# Nanobody mutations at the surface of a TfoX/Sxy family protein

The site on this TfoX/Sxy family protein mixes nonpolar side chains with charged ones across a helix and neighbouring strands. A binder has to cover the nonpolar surface without stripping water from charges and backbone groups for which it offers no partner.

Target sequence: MSTQKETVEFILEKLGELGRFAVRAMFGEYALYGDGKVVGLICDDQLYVKILPASAELEDICDKDEAYPGSRPHYVVEEVQLSQIPNLSEILINIAKSLPDKKLKKPKPPTRKASAGRRKKSPKKSKHSK

Starting nanobody (VHH): QVQLQESGGGLVQAGGSLRLSCATSTHISGSMMVAWFRQAPGKEREFVAVLNLFLDKTDYANSVKNRFTISRDNAKNTVYLQMNSLKPEDTAVYYCAATNFYSTTYSSEYFDNWGQGTQVTVSS

Here is the predicted structure of the unmutated complex.
Amino acid sequence: MSTQKETVEFILEKLGELGRFAVRAMFGEYALYGDGKVVGLICDDQLYVKILPASAELEDICDKDEAYPGSRPHYVVEEVQLSQIPNLSEILINIAKSLPDKKLKKPKPPTRKASAGRRKKSPKKSKHSK
Amino acid sequence: QVQLQESGGGLVQAGGSLRLSCATSTHISGSMMVAWFRQAPGKEREFVAVLNLFLDKTDYANSVKNRFTISRDNAKNTVYLQMNSLKPEDTAVYYCAATNFYSTTYSSEYFDNWGQGTQVTVSS
């Protein structure tokens, strides 16, 4: 069981919202992130959307299944349904809004260390991280 | 957790060239992206170039297209940024960054491993 890269690319293109959706690989499957939060999974070439109040309108549209044995149930969005749920990207972003903020931010690059004279037109001198 | 180290920055006259190197601590896998970003004083960090191994392609910011080339040497675990026809506007700290996220855009928020940066200064 695995997910093809072409399926991932197709799902991301259908969701749109440039810069808001990303995936991370997990042994041939993918976690789907919206605004930096896990909103679903892509397993066996199908999109699995978290079941939360923000996604409740999918109840009348999508079947439910475990994305993998032992996982919580998710709404299953088949490839053909990606075009049949025009607000799917909005639903996914609303899921993200309803989830707790992460305590850890992604690492920022270190600021190049400046010499003491930088404040007086000197360029910042860098030896390592800020 | 991949570690990244940039080198090759310096002072160069407008019209000149530099090659930046980004040494990675591990092999760069086919699900990764490795990119260069830059930040000038008082400005936001901006995307420069990416080696996108998820789609096996490279991409560039419009401001550097046809002047900069990203490449890699798998034997050395090194990603390069060849910078030609440099302009004063290219003056910035250049950062190498890597991620196991794939997105249709190259937002810095999805890069979770960063080098410390190397200064490039282009004099007119």
């Amino acid at each position: 069981m695995s997910t093809q890269k072409e399926t991932v690319e197709f799902i991301l293109e259908k969701l749109g919202e440039l810069g808001r959706f990303a995936v991370r690989a997990m042994f041939g499957e993918y976690a789907l992130y919206g605004d930096g939060k896990v909103v679903g999974l892509i397993c066996d070439d199908q999109l699995y959307v978290k079941i939360l109040p923000a996604s409740a309108e999918l109840e009348d549209i999508c079947d439910k299944d475990e994305a993998y044995p032992g996982s919580r149930p998710h709404y299953v969005v088949e490839e053909v349904q990606l075009s049949q749920i025009p607000n799917l990207s909005e639903i996914l972003i609303n899921i993200a809004k309803s989830l707790p903020d992460k305590k850890l931010k992604k690492p920022k690059p270190p600021t190049r260390k400046a010499s003491a004279g930088r404040r007086k037109k000197s360029p910042k001198k860098s030896k390592h991280s800020k | 957790q991949v570690q990244l180290q940039e080198s090759g920055g310096g002072l160069v006259q407008a019209g000149g060239s530099l090659r930046l190197s980004c040494a990675t601590s591990t092999h760069i896998s086919g699900s990764m992206m490795v990119a260069w970003f830059r930040q000038a004083p008082g400005k936001e960090r901006e995307f420069v170039a990416v080696l996108n191994l998820f789609l096996d392609k490279t991409d560039y910011a419009n401001s550097v297209k046809n002047r900069f080339t990203i490449s890699r040497d798998n034997a050395k675990n090194t990603v390069y940024l060849q910078m030609n026809s440099l302009k004063p506007e290219d003056t910035a700290v250049y950062y190498c960054a890597a991620t196991n996220f794939y997105s249709t855009t190259y937002s810095s928020e999805y890069f979770d491993n960063w080098g410390q940066g190397t200064q490039v200064t282009v004099s007119s």

All structures and binding outcomes here come from computation, not measurement. Numbering runs sequentially along each chain and follows no antibody scheme. Mutations are always in the binder, and target residues are marked as such. Each design is built on and compared with the reference, the best design so far. The first reference is the starting nanobody, which engages the site mainly through its CDR2 and CDR3 loops.

Design 1. With F101P, Y102W and T104L in CDR3, the binder is predicted to fall far below the reference. Originally, F101 lies against target A22, R24 and Y33, Y102 and T104 cover target L12, and the Y102 backbone hydrogen-bonds to that of target V23. The variant cannot be placed reliably. Proline may distort this backbone pairing, but its effect is not isolated.

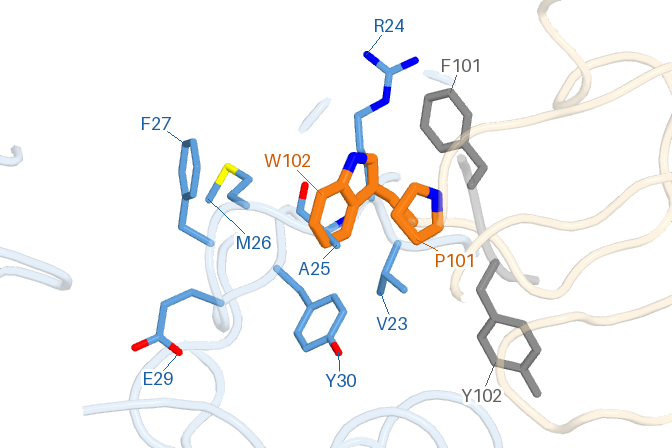
Y102W and F101P laid onto the reference pose near target V23, R24 and Y30, with old side chains gray, new ones orange and target residues blue. Only one of the repeated predictions is pictured each time, with dashes for its possible hydrogen bonds; only those that persist from model to model count as bonds in the text.

Design 2. The predicted effect of F54W and Y110M is weaker binding. In CDR2, W54 keeps the phenylalanine's contacts with target K5, V8 and Y30 and adds target V23. In CDR3, M110 still touches target A22 but loses the hydrogen bond to the target R20 backbone. Binder D112 also loses its salt bridge to target R24, and these losses may outweigh the added packing.

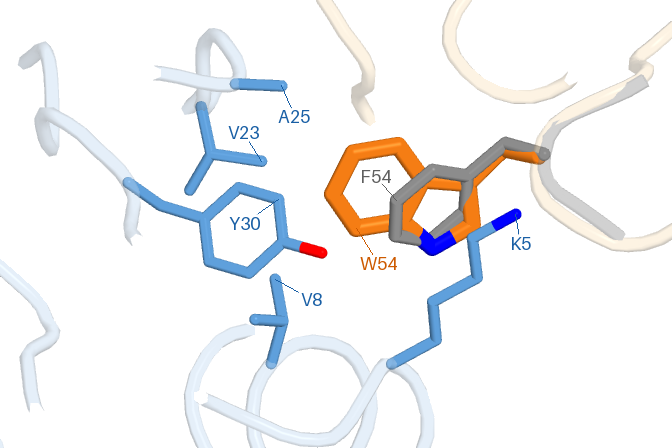
F54W among target K5, V8, V23, A25 and Y30.

Design 3. Introduced together, G30H and Y102E give a severely compromised predicted affinity. In the reference, G30 of CDR1 makes a backbone hydrogen bond to target K5, and Y102 covers target L12 and V23. No dependable pose emerges, though a carboxylate is plausibly a poor replacement for a ring on that nonpolar patch.

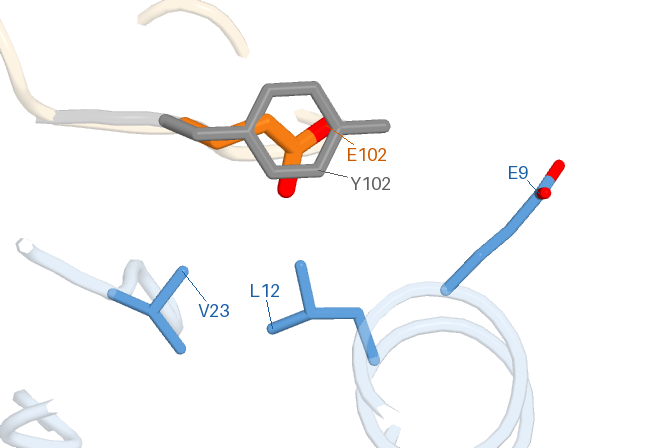
Y102E near target E9, L12 and V23.

Design 4. Computed binding strength for the F54R and Y110V variant is far lower than for the reference. Arginine brings charge where F54 meets target K5, V8 and Y30, and valine lacks the tyrosine's reach toward target R20. Repulsion from the lysine is possible, but the binding geometry is too uncertain to confirm it.

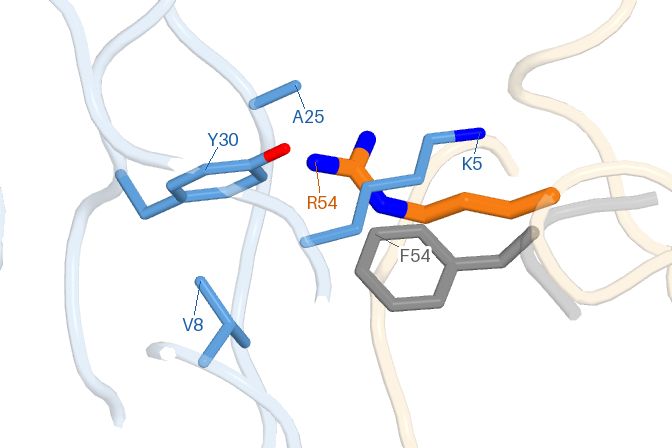
F54R laid onto the reference pose beside target K5, V8, A25 and Y30.

Design 5. With L55I, S103K and T104Y in place, the binder is expected to underperform the reference by a wide margin. Beforehand, L55 touches target E9, T104 touches target L12, and S103 hydrogen-bonds to the target F21 backbone. The variant has no well-defined pose, perhaps because the bulkier CDR3 side chains crowd a close-fitting segment.

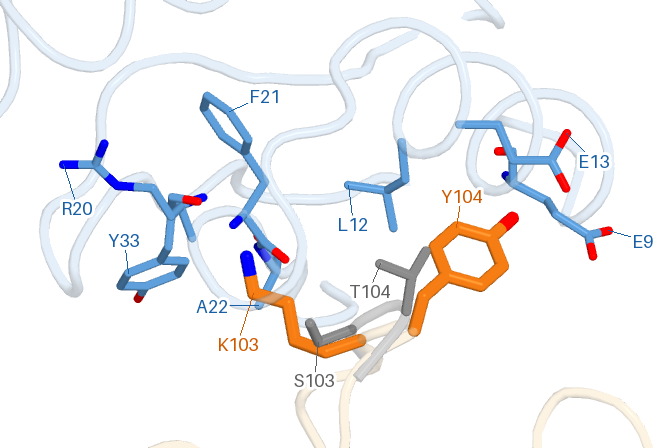
T104Y and S103K laid onto the reference pose near target L12, E13, F21 and A22.

Design 6. F101L and Y110H leave predicted binding neither clearly stronger nor weaker. In a shifted pose, L101 retains target A22, R24 and Y33 and adds target V23, suggesting that this position need not be aromatic. H110 hydrogen-bonds to the backbone of target G19 instead of R20. Neither mutation is kept.

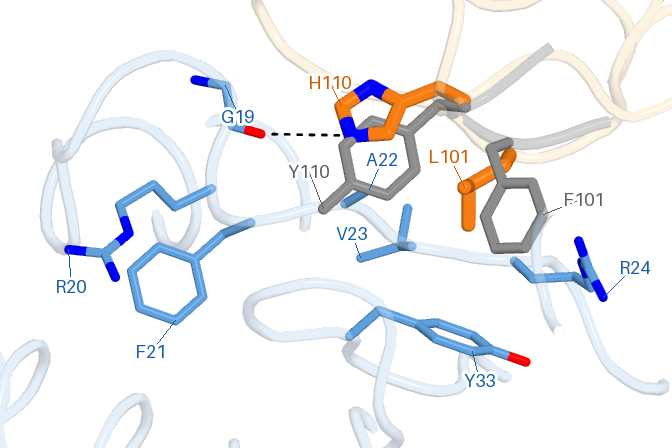
F101L and Y110H along target G19 to R24, with target Y33.

Design 7. Introduced into CDR3, N100F, F101M and Y110E sharply reduce modelled affinity. In the reference, N100 only grazes target V23, R24 and A25, while F101 and Y110 both rest on target A22. Added bulk at 100 or charge at 110 could be costly, but without a reliable pose the cause stays open.

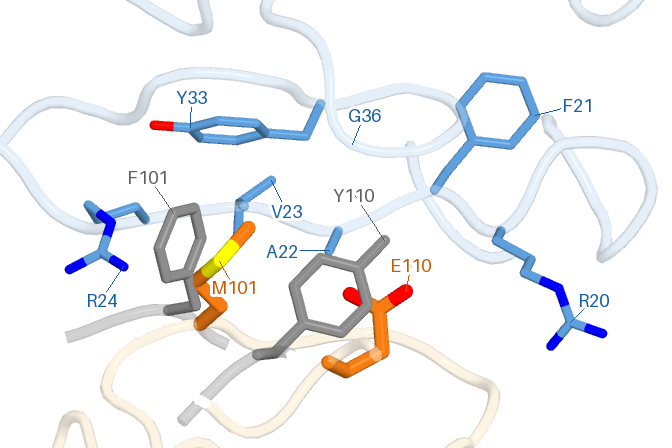
F101M and Y110E near target R20, A22, R24 and Y33.

Design 8. Predicted binding strength for the S31F, S108E and Y110F variant is higher than for the reference. F110 gives up the tyrosine's hydrogen bond and lies against target G19, R20 and A22, while neither F31 nor E108 holds a steady contact. The pose shifts, bringing binder M32 onto target A25 and Y30, and binder G30 and D112 lose their bonds to target K5 and R24. Broader packing may repay these polar losses. This design becomes the reference.

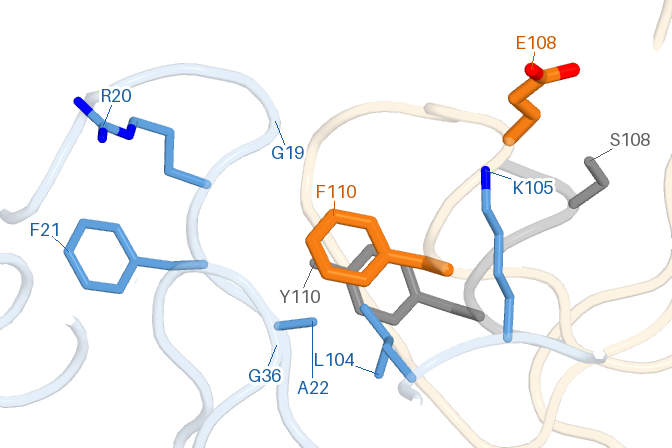
Y110F and S108E with target G19, R20, F21 and A22.

Design 9. With F101D and F111L in place, the binder is predicted to trail the reference badly. D101 forms a salt bridge with target R24 but forfeits the ring's packing against target A22, R24, Y33 and L104. Position 111 has no lasting contact before or after. The charge pair seems a poor exchange for nonpolar coverage.

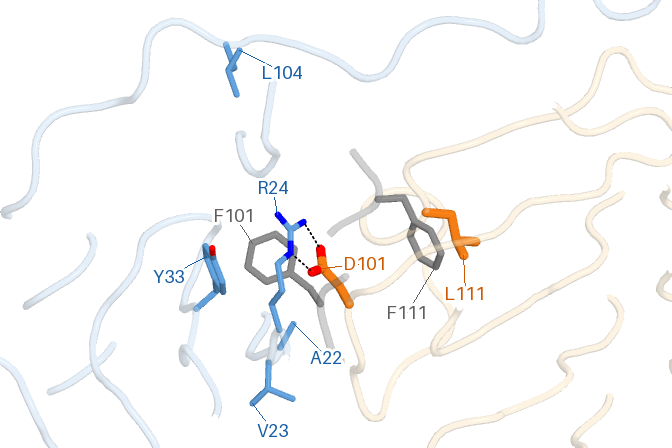
F101D and F111L with target A22, V23, R24, Y33 and L104.

Design 10. The computed effect of Y102V, E109D and D112I is that binding weakens. V102 keeps the backbone bond to target V23 but no longer packs against it or target L12, probably because valine is too short. I112, like the aspartate, hardly meets the target. The pose shifts and binder M32 leaves target A25 and Y30. New salt bridges, from D109 to target K106 and from binder K57 to target E9, do not make up the difference.

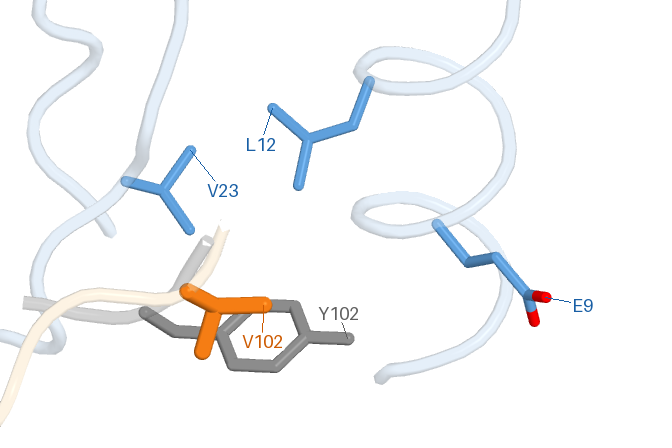
Y102V near target E9, L12 and V23.

Design 11. Together, F101V and Y102L give a greatly compromised predicted affinity. L102 preserves the tyrosine's contacts with target L12 and V23, whereas V101 only brushes target A22, V23 and R24 and no longer reaches target Y33. Lost packing at 101 is a plausible cause, although the shifted pose also takes binder T104 off target L12.

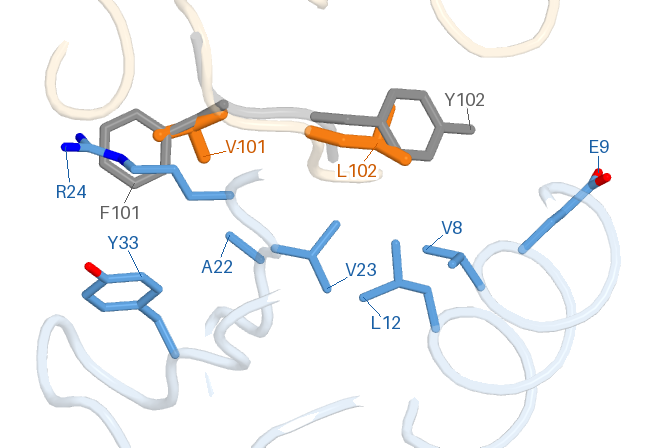
Y102L and F101V near target L12, A22, V23, R24 and Y33.

Design 12. Modelled binding for the Y102P and E108Y variant is far weaker than for the reference. E108 has no stable contact to lose, and the variant yields no trustworthy pose. Proline lacks both the ring that covers target L12 and an amide hydrogen, so it may also disrupt backbone pairing with target V23.

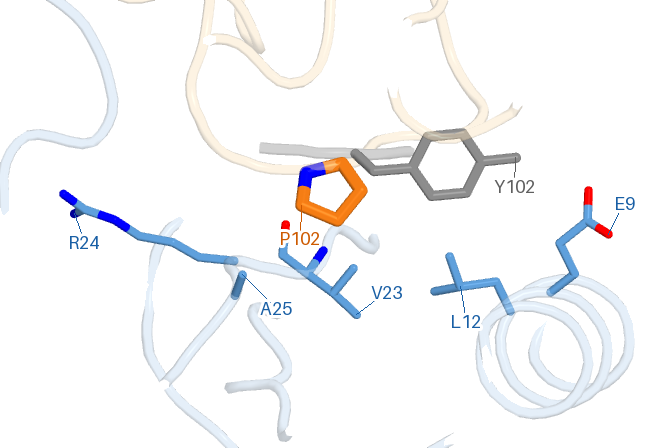
Y102P laid onto the reference pose near target E9, L12 and V23.

Design 13. With L55F and K57R in CDR2, the binder is predicted to outbind the reference. Where leucine touches only target E9, F55 spans target K5, E6 and E9. R57 forms a salt bridge with target E9, whereas the lysine has no steady partner. A broad ring and a long cation plausibly suit this acidic helix face. The shifted pose also pairs binder E109 with target R20 and binder T105 with target E17. Both mutations are carried forward.

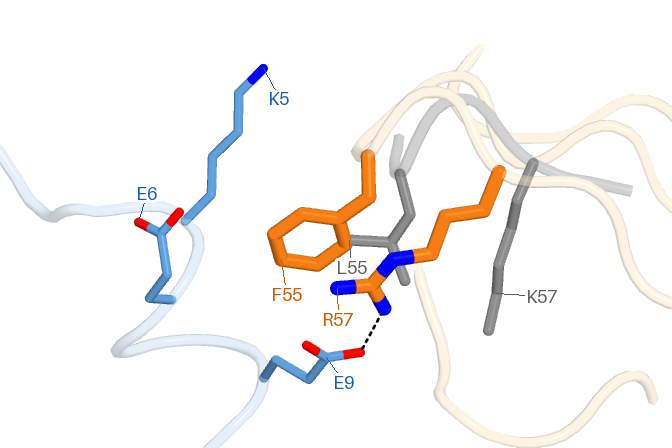
L55F and K57R beside target K5, E6 and E9.

Design 14. The expected effect of F101L and T104I is stronger binding. L101 holds target A22, R24 and Y33, though it loses target L104. I104 keeps the threonine's contact with target L12 and extends to target E13. Since F101L is also part of the neutral design 6, the more nonpolar residue at 104 may supply the gain, but neither is tested alone. Both enter the reference.

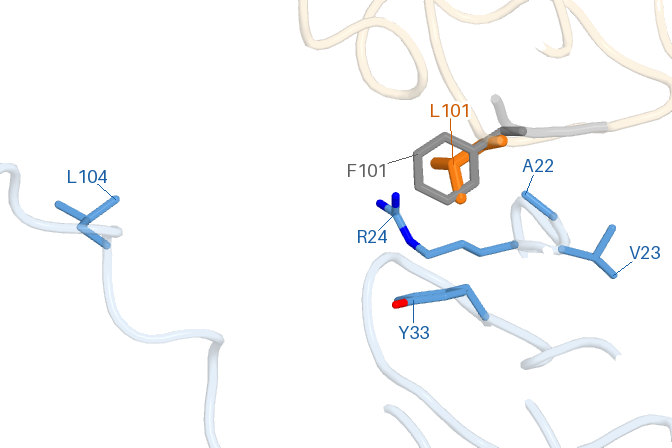
F101L with target A22, V23, R24, Y33 and L104.

Design 15. Introduced into the binder, M32N and S107R give a predicted affinity that is roughly conserved. N32 loses the methionine's contact with target A25. R107, at a previously unengaged position, hydrogen-bonds to the target E17 backbone and lies against target R20. Gains and losses may cancel, and the reference stands.

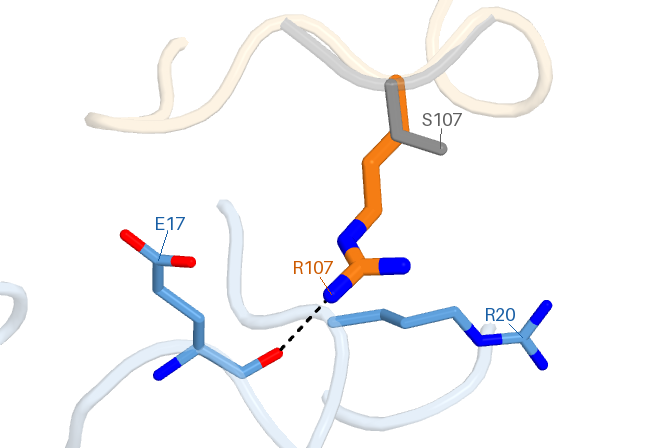
S107R near target E17 and R20, with the earlier binder laid onto the new pose.

Design 16. Computed binding strength for the F54V, F55L and T105N variant is far below that of the reference. V54 still touches target K5 but loses its backbone bond there and its packing against target V8 and Y30. L55 retains target K5 and E9, while N105 loses target E17. Removing the ring at 54 seems the most damaging change, though it is not isolated.

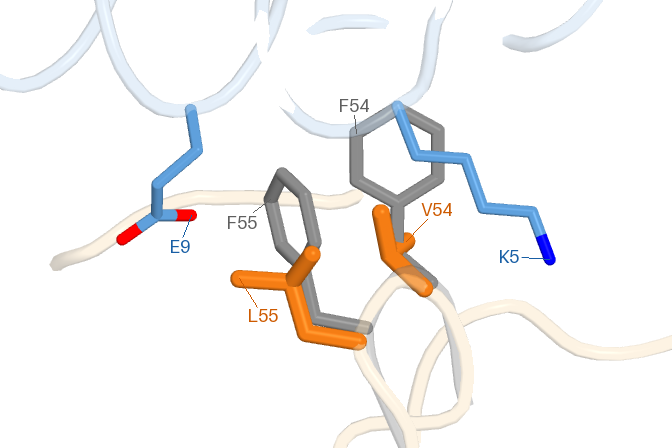
F54V and F55L near target K5 and E9, with the earlier binder laid onto the new pose.

The best overall is design 14, which carries S31F, L55F, K57R, F101L, T104I, S108E and Y110F. Its interface is modelled with confidence, and it is predicted to bind far better than the starting nanobody.

Final sequence: QVQLQESGGGLVQAGGSLRLSCATSTHISGFMMVAWFRQAPGKEREFVAVLNLFFDRTDYANSVKNRFTISRDNAKNTVYLQMNSLKPEDTAVYYCAATNLYSITYSEEFFDNWGQGTQVTVSS

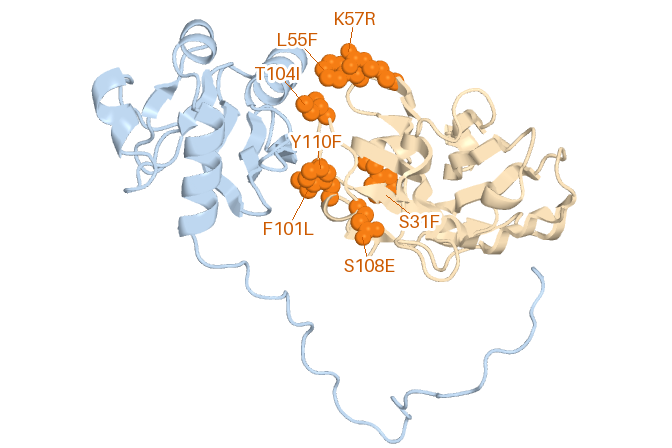
The final complex, with the target pale blue, the binder pale orange and side chains that differ from the start as orange spheres.

Because the mutations come in groups, preferences at single positions are inferences. On the target helix, the predictions favor phenylalanine at binder 54 against target K5, V8 and nearby Y30, a second ring at 55, and arginine at 57 opposite target E9.

Along the target strand, they favor leucine or phenylalanine at binder 101 over target A22, R24 and Y33, and tyrosine at 102, which covers target L12 while pairing with the target V23 backbone. Serine at 103 bonds to the target F21 backbone, isoleucine at 104 meets target L12 and E13, and phenylalanine at 110 rests on target R20 and A22.

The predictions disfavor proline, valine or acidic residues at binder 101 and 102, charged or small residues at 54 and 110, and possibly bulk at 103. Salt bridges appear useful alongside this nonpolar packing, but they do not replace it.